Target, a toxin from an uncultured bacterium: MKYLDWDEKKNQKLISERGISFEEIKVAMESGKILDNFDHSNQTHYPGQKIMAVEINGYVYLVPYVEEKKKYFLKTIIPSRKATKKYLRR

Starting antibody Fv, heavy and light variable domains: VH: EVQLVESGGGLVQPGGSLRLSCAASGLTLSSYSMRWVRQAPGKGLEWVSLIVISGTAVYADSVKGRFIISRHNSKNILYLQMNSLRAEDTAVYFCARFSGDGGADVWGQGTAVTVSA VL: DIQLTQSPSFLSASVGDRVTITCRASQGIDTEVAWYQQKPGRAPKLLIYAADLLQSGVPSRFSGSGSGTVFTLTISSLQPEDFATYYCQQAYRIPWTFGQGTKLEIK

The site spans the toxin's helical residues I15 to R18 and E23 to V27, the loop at N57, the strand residues Y59 and Y61, and a basic helix carrying R81 and K85. Numbering is sequential along each chain; antibody residues are marked heavy or light, and unmarked residues are the toxin's. All structures and outcomes here are predictions, with no affinity measurements behind them. Each design mutates the incumbent, the best sequence so far.

The first design is light T31I/I94V. Light T31, in CDR-L1, rests against R81, while light I94, in CDR-L3, touches S16 and E17 and forms a backbone hydrogen bond with E17. The modelled interaction becomes much weaker. No reliable pose emerges; lost polarity beside R81 may matter, but the mutations cannot be separated.

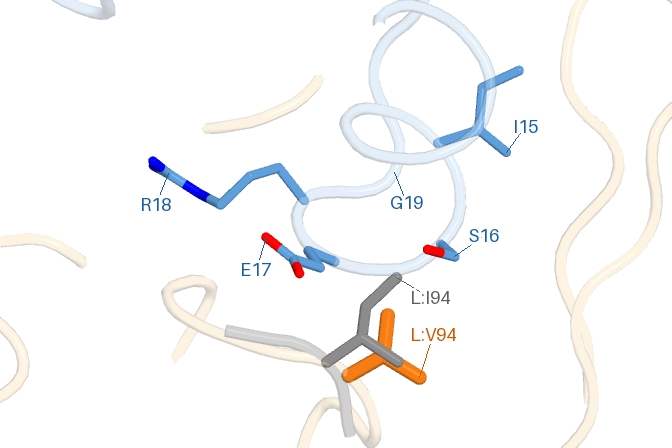
Light I94V near S16, E17 and R18, with the old side chain gray, the new one orange and toxin residues blue. Dashes in these pictures mark polar contacts in a single prediction; a bond that most other predictions lack is treated as absent in the text.

Heavy F98L/D105S alters two CDR-H3 residues that hydrogen-bond to N57, the first through its backbone. The predicted interaction weakens. Heavy L98 keeps the backbone bond, but heavy S105 has no lasting contact, probably because serine is too short. New contacts from heavy Y32 to N57 and heavy S33 to E24 apparently do not compensate.

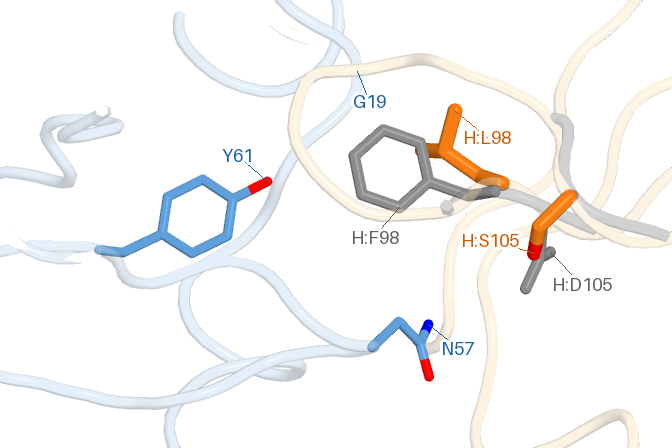
Heavy F98L/D105S with toxin G19, N57 and Y61.

Heavy S54P/D105E replaces a CDR-H2 serine lying against E23 and lengthens the aspartate bonded to N57. Modelled binding falls sharply, and the pose is uncertain. Proline may distort the loop, or glutamate may overshoot N57.

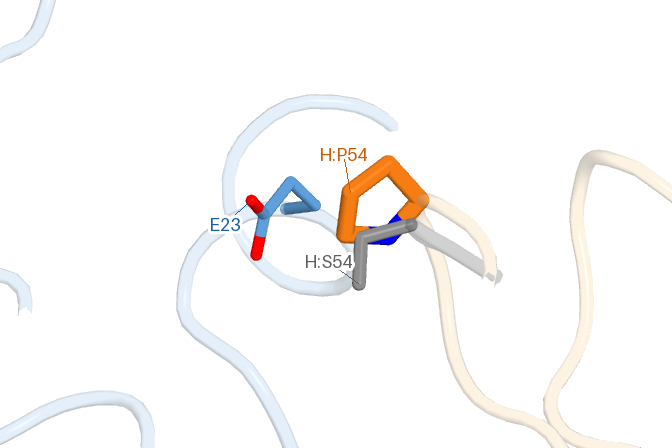
Heavy S54P beside toxin E23.

In heavy V52M with light L53V, the original CDR-H2 valine contacts I15 and the CDR-L2 leucine contacts K85. The result is a far weaker modelled interaction. With no dependable pose, one can only suggest that methionine fits poorly beside I15 or that valine falls short of the lysine's hydrocarbon stem.

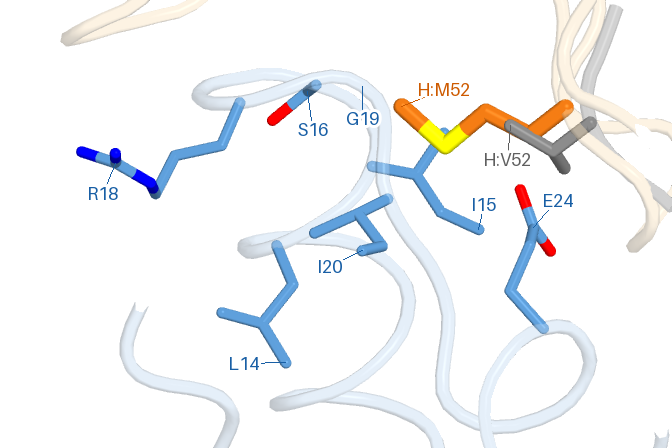
Heavy V52M near I15 and G19, overlaid on the earlier design's pose.

Light T31S/R93K changes the threonine against R81 and a CDR-L3 arginine that touches E17 and lies near the like-charged R18. Predicted binding is much weaker, and the antibody cannot be placed reliably. The starting contacts do not explain so large a loss from such conservative mutations.

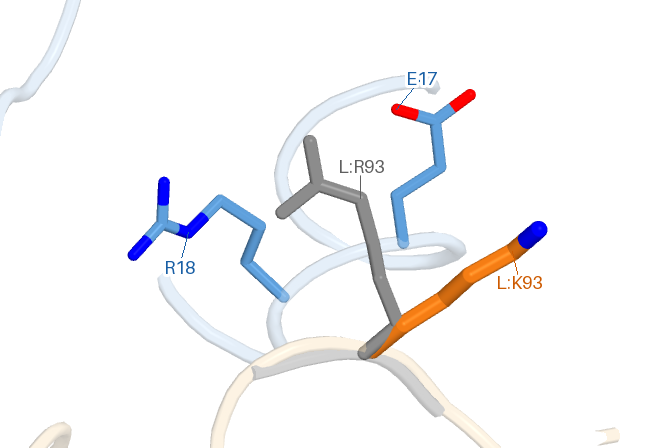
Light R93K with toxin E17 and R18.

Heavy D101M with light I94A replaces the CDR-H3 aspartate against Y59 and trims the isoleucine at S16 and E17. The modelled interaction is essentially unchanged, so the incumbent stays. Heavy M101 reaches both Y59 and P79, while light A94 keeps only its backbone bond to E17, and light R93 loses contact with E17. Gains and losses may cancel. Since alanine is tolerated here, a smaller side chain at light 94 is unlikely by itself to explain the first design.

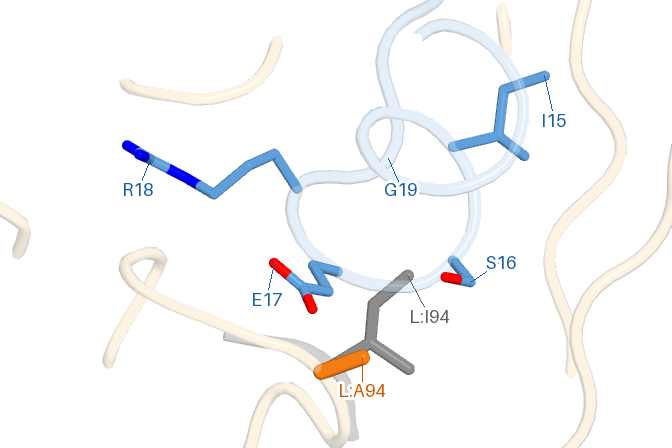
Light I94A near toxin S16, E17 and R18.

Light D52N/L53G acts on CDR-L2, where the aspartate forms salt bridges with R81 and K85 and the leucine lies against K85. A large drop in modelled binding follows, with no trustworthy pose. Losing both the negative charge and the nonpolar side chain plausibly leaves the basic helix poorly matched.

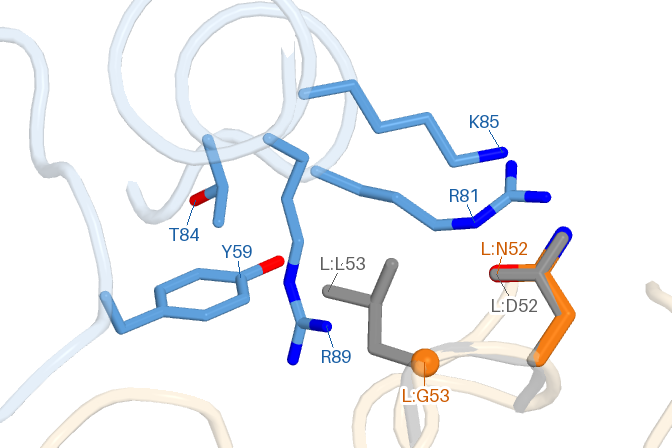
Light D52N/L53G near R81, T84 and K85, overlaid on the earlier design's pose.

Heavy G100K with light L53N changes a CDR-H3 glycine whose backbone bonds to Y61, along with the leucine at K85. The predicted interaction weakens greatly. No clear pose is found; a long, positive lysine may be hard to accommodate by the strand, and asparagine removes nonpolar surface.

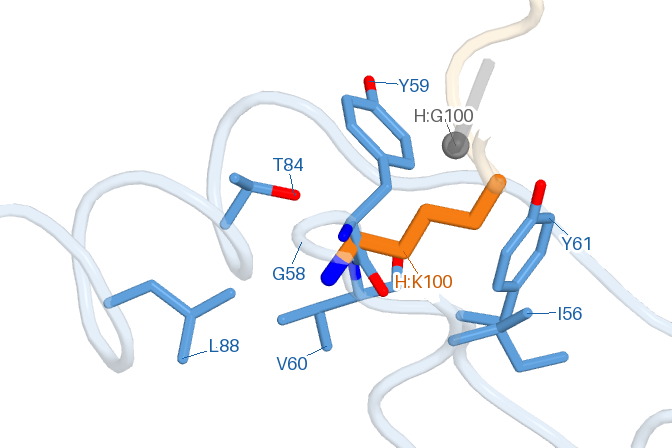
Heavy G100K near G58, Y59 and Y61, overlaid on the earlier design's pose.

Heavy V52T with light L53Q puts polar side chains of similar size at the contacts with I15 and K85. Modelled binding is far weaker, and the pose is again unresolved. Both positions may need hydrophobic surface, although neither is tested alone.

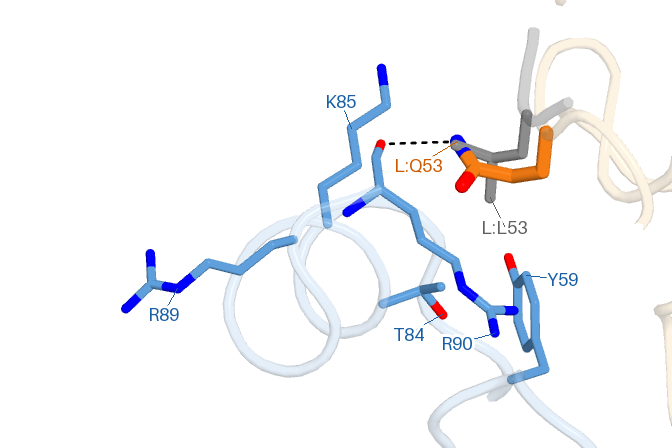
Light L53Q with toxin Y59, T84 and K85.

Heavy D101N with light W96F neutralizes the aspartate against Y59 and shrinks the CDR-L3 tryptophan against G19. The modelled interaction gets stronger, and this design becomes the incumbent. Heavy N101 contacts Y59, Y61 and P79 and hydrogen-bonds to Y61 through both backbone and side chain, while heavy G100 gives up its bond. Light F96 now meets R18, and light D52 and L53 settle against R81. A neutral amide may suit the tyrosine patch better than a carboxylate, but the phenylalanine could contribute as much.

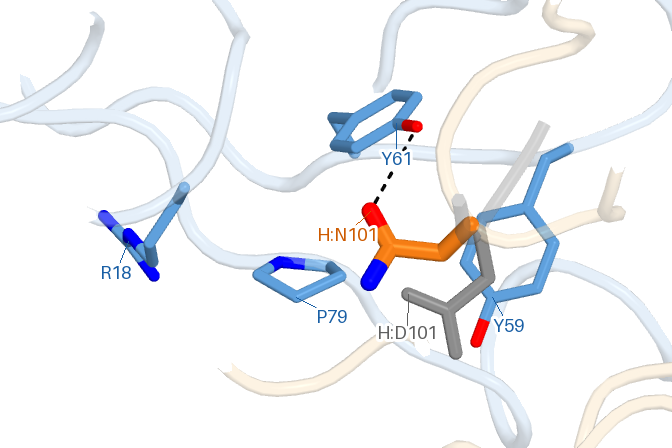
Heavy D101N with toxin R18, Y59, Y61 and P79.

Heavy S54H/F98Q replaces the serine against E23 and a phenylalanine that now only grazes G19. Predicted binding weakens markedly. Heavy H54 still meets E23, and heavy Q98 bonds to the G19 backbone and to N57, but heavy N101 loses its Y61 bonds and its P79 contact as heavy G100 bonds to Y61 and N57. Removing the aromatic ring may rearrange CDR-H3 at a cost the new bonds cannot repay.

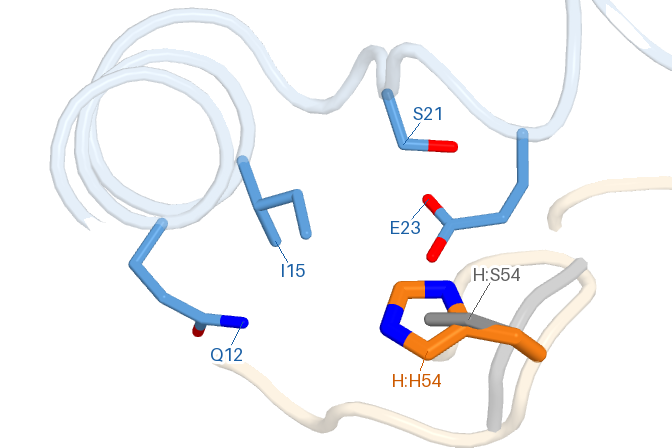
Heavy S54H near toxin I15, S21 and E23.

Heavy S54N/F98L with light L53E/I94W revisits those heavy positions, and also changes the leucine now spanning R81, T84 and K85 and the isoleucine at E17 and R18. The modelled interaction is much weaker. No pose is credible enough to assign a cause, though tryptophan may crowd the helix and glutamate, despite its suitable charge, sacrifices the leucine's nonpolar contact.

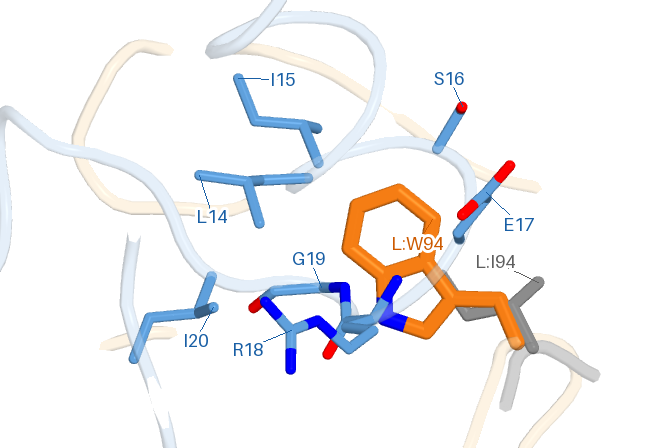
Light I94W near S16, E17 and R18, overlaid on the earlier design's pose.

Heavy S54G/S99G removes the serine side chains touching E23 and, in CDR-H3, N57. Modelled binding strengthens, and both mutations are carried forward. The glycines scarcely reach the toxin, and heavy N101 loses its side-chain bond to Y61. However, heavy V52 gains contact with S21, the heavy F98 backbone bonds to N57, and light L53 meets Y59. The benefit is probably indirect, with more flexible loops letting neighbouring residues settle.

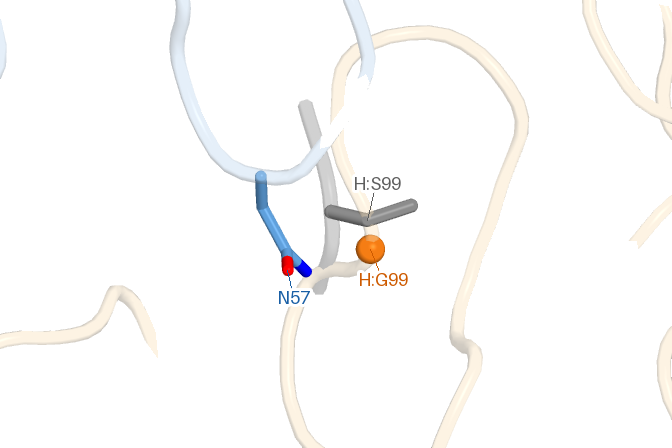
Heavy S99G beside toxin N57.

The next design combines heavy Y32N/S33V/I53V with light T31D. In CDR-H1, heavy Y32 has no persistent contact and heavy S33 only brushes G19 and E24; heavy I53 touches E23, E24 and V27, and light T31 touches R81. The predicted interaction grows stronger, making this the incumbent. Heavy N32 hydrogen-bonds to N57, heavy V33 lies against E24, and light D31 forms a salt bridge with R81. Heavy V53 loses V27 but keeps both glutamates, including a backbone bond to E24, while heavy N101 has less contact with Y61. Better charge matching and the new CDR-H1 contacts are plausible causes, though none is isolated.

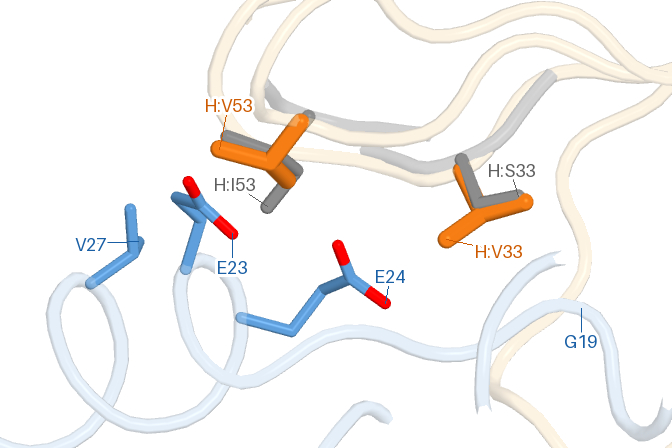
Heavy S33V/I53V with toxin G19, E23, E24 and V27.

Heavy G54N/G100V adds side chains to glycines that make only glancing contact with E23 and Y61, respectively. The modelled interaction holds about level, and the incumbent is retained. Heavy N54 hydrogen-bonds to E23, heavy V100 touches G58 and light I94 gains contact with R18, but light Y49 loses its bond to the G58 backbone, perhaps offsetting the gains. Neither heavy position appears to require glycine.

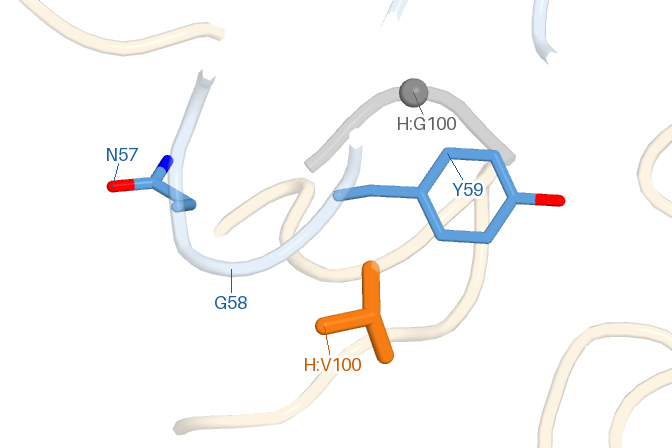
Heavy G100V near N57, G58 and Y59, with the old binder overlaid on the new pose.

Heavy S31G/N101G removes a CDR-H1 serine that just reaches V27 and the asparagine that contacts Y59 and P79 and bonds to Y61 through its backbone. Predicted binding changes little, and neither mutation is kept. Heavy G31 remains marginal, while heavy G101 loses the Y59 and P79 contacts but preserves the bond to Y61. The backbone at heavy 101 may therefore matter more than the side chain.

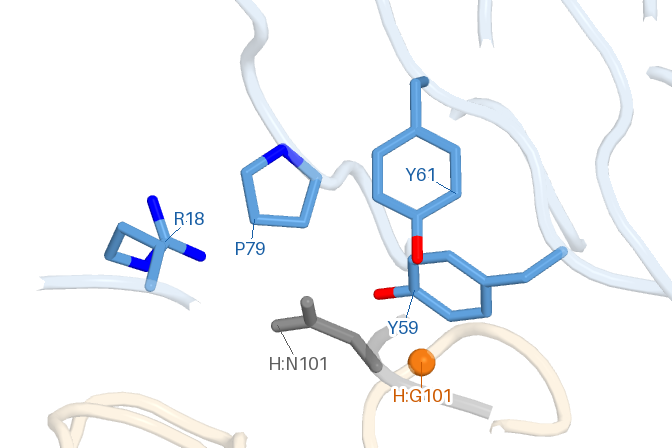
Heavy N101G with toxin Y59, Y61 and P79.

The best design overall carries heavy Y32N/S33V/I53V/S54G/S99G/D101N and light T31D/W96F. Its modelled interaction is far stronger than the starting antibody's, and its interface is predicted with confidence.

Final sequence: VH: EVQLVESGGGLVQPGGSLRLSCAASGLTLSSNVMRWVRQAPGKGLEWVSLIVVGGTAVYADSVKGRFIISRHNSKNILYLQMNSLRAEDTAVYFCARFGGNGGADVWGQGTAVTVSA VL: DIQLTQSPSFLSASVGDRVTITCRASQGIDDEVAWYQQKPGRAPKLLIYAADLLQSGVPSRFSGSGSGTVFTLTISSLQPEDFATYYCQQAYRIPFTFGQGTKLEIK

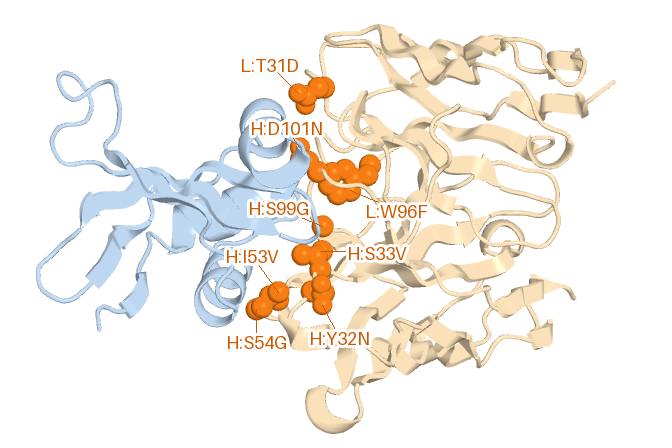
The final complex, with the toxin pale blue, the antibody pale orange and the mutated side chains as orange spheres.

The predictions favor a binder that meets the basic helix with both negative charge and nonpolar surface: aspartates at light 31 and 52 for R81 and K85, and leucine at light 53 across R81, T84 and K85. Light Y49 and A50 cover the nearby Y59. On the other side, they favor compact hydrophobic residues, with valine at heavy 52 against I15 and S21, valines at heavy 33 and 53 by the glutamates, and phenylalanine at light 96 against R18. N57 suits a polar partner such as heavy N32. Backbone hydrogen bonds join heavy 53 to E24, heavy 101 to Y61 and light 94 to E17, and heavy 101 tolerates varied neutral side chains. Small residues are favored at heavy 54 and 99.

Because mutations always come in combination, the cautions are provisional. Every design that replaces light L53 or heavy V52, F98 or D105 has weaker predicted binding, as do those placing proline or histidine at heavy 54, lysine at heavy 100 or tryptophan at light 94. The predictions favor avoiding these changes, and adding contacts only where the existing backbone bonds can survive.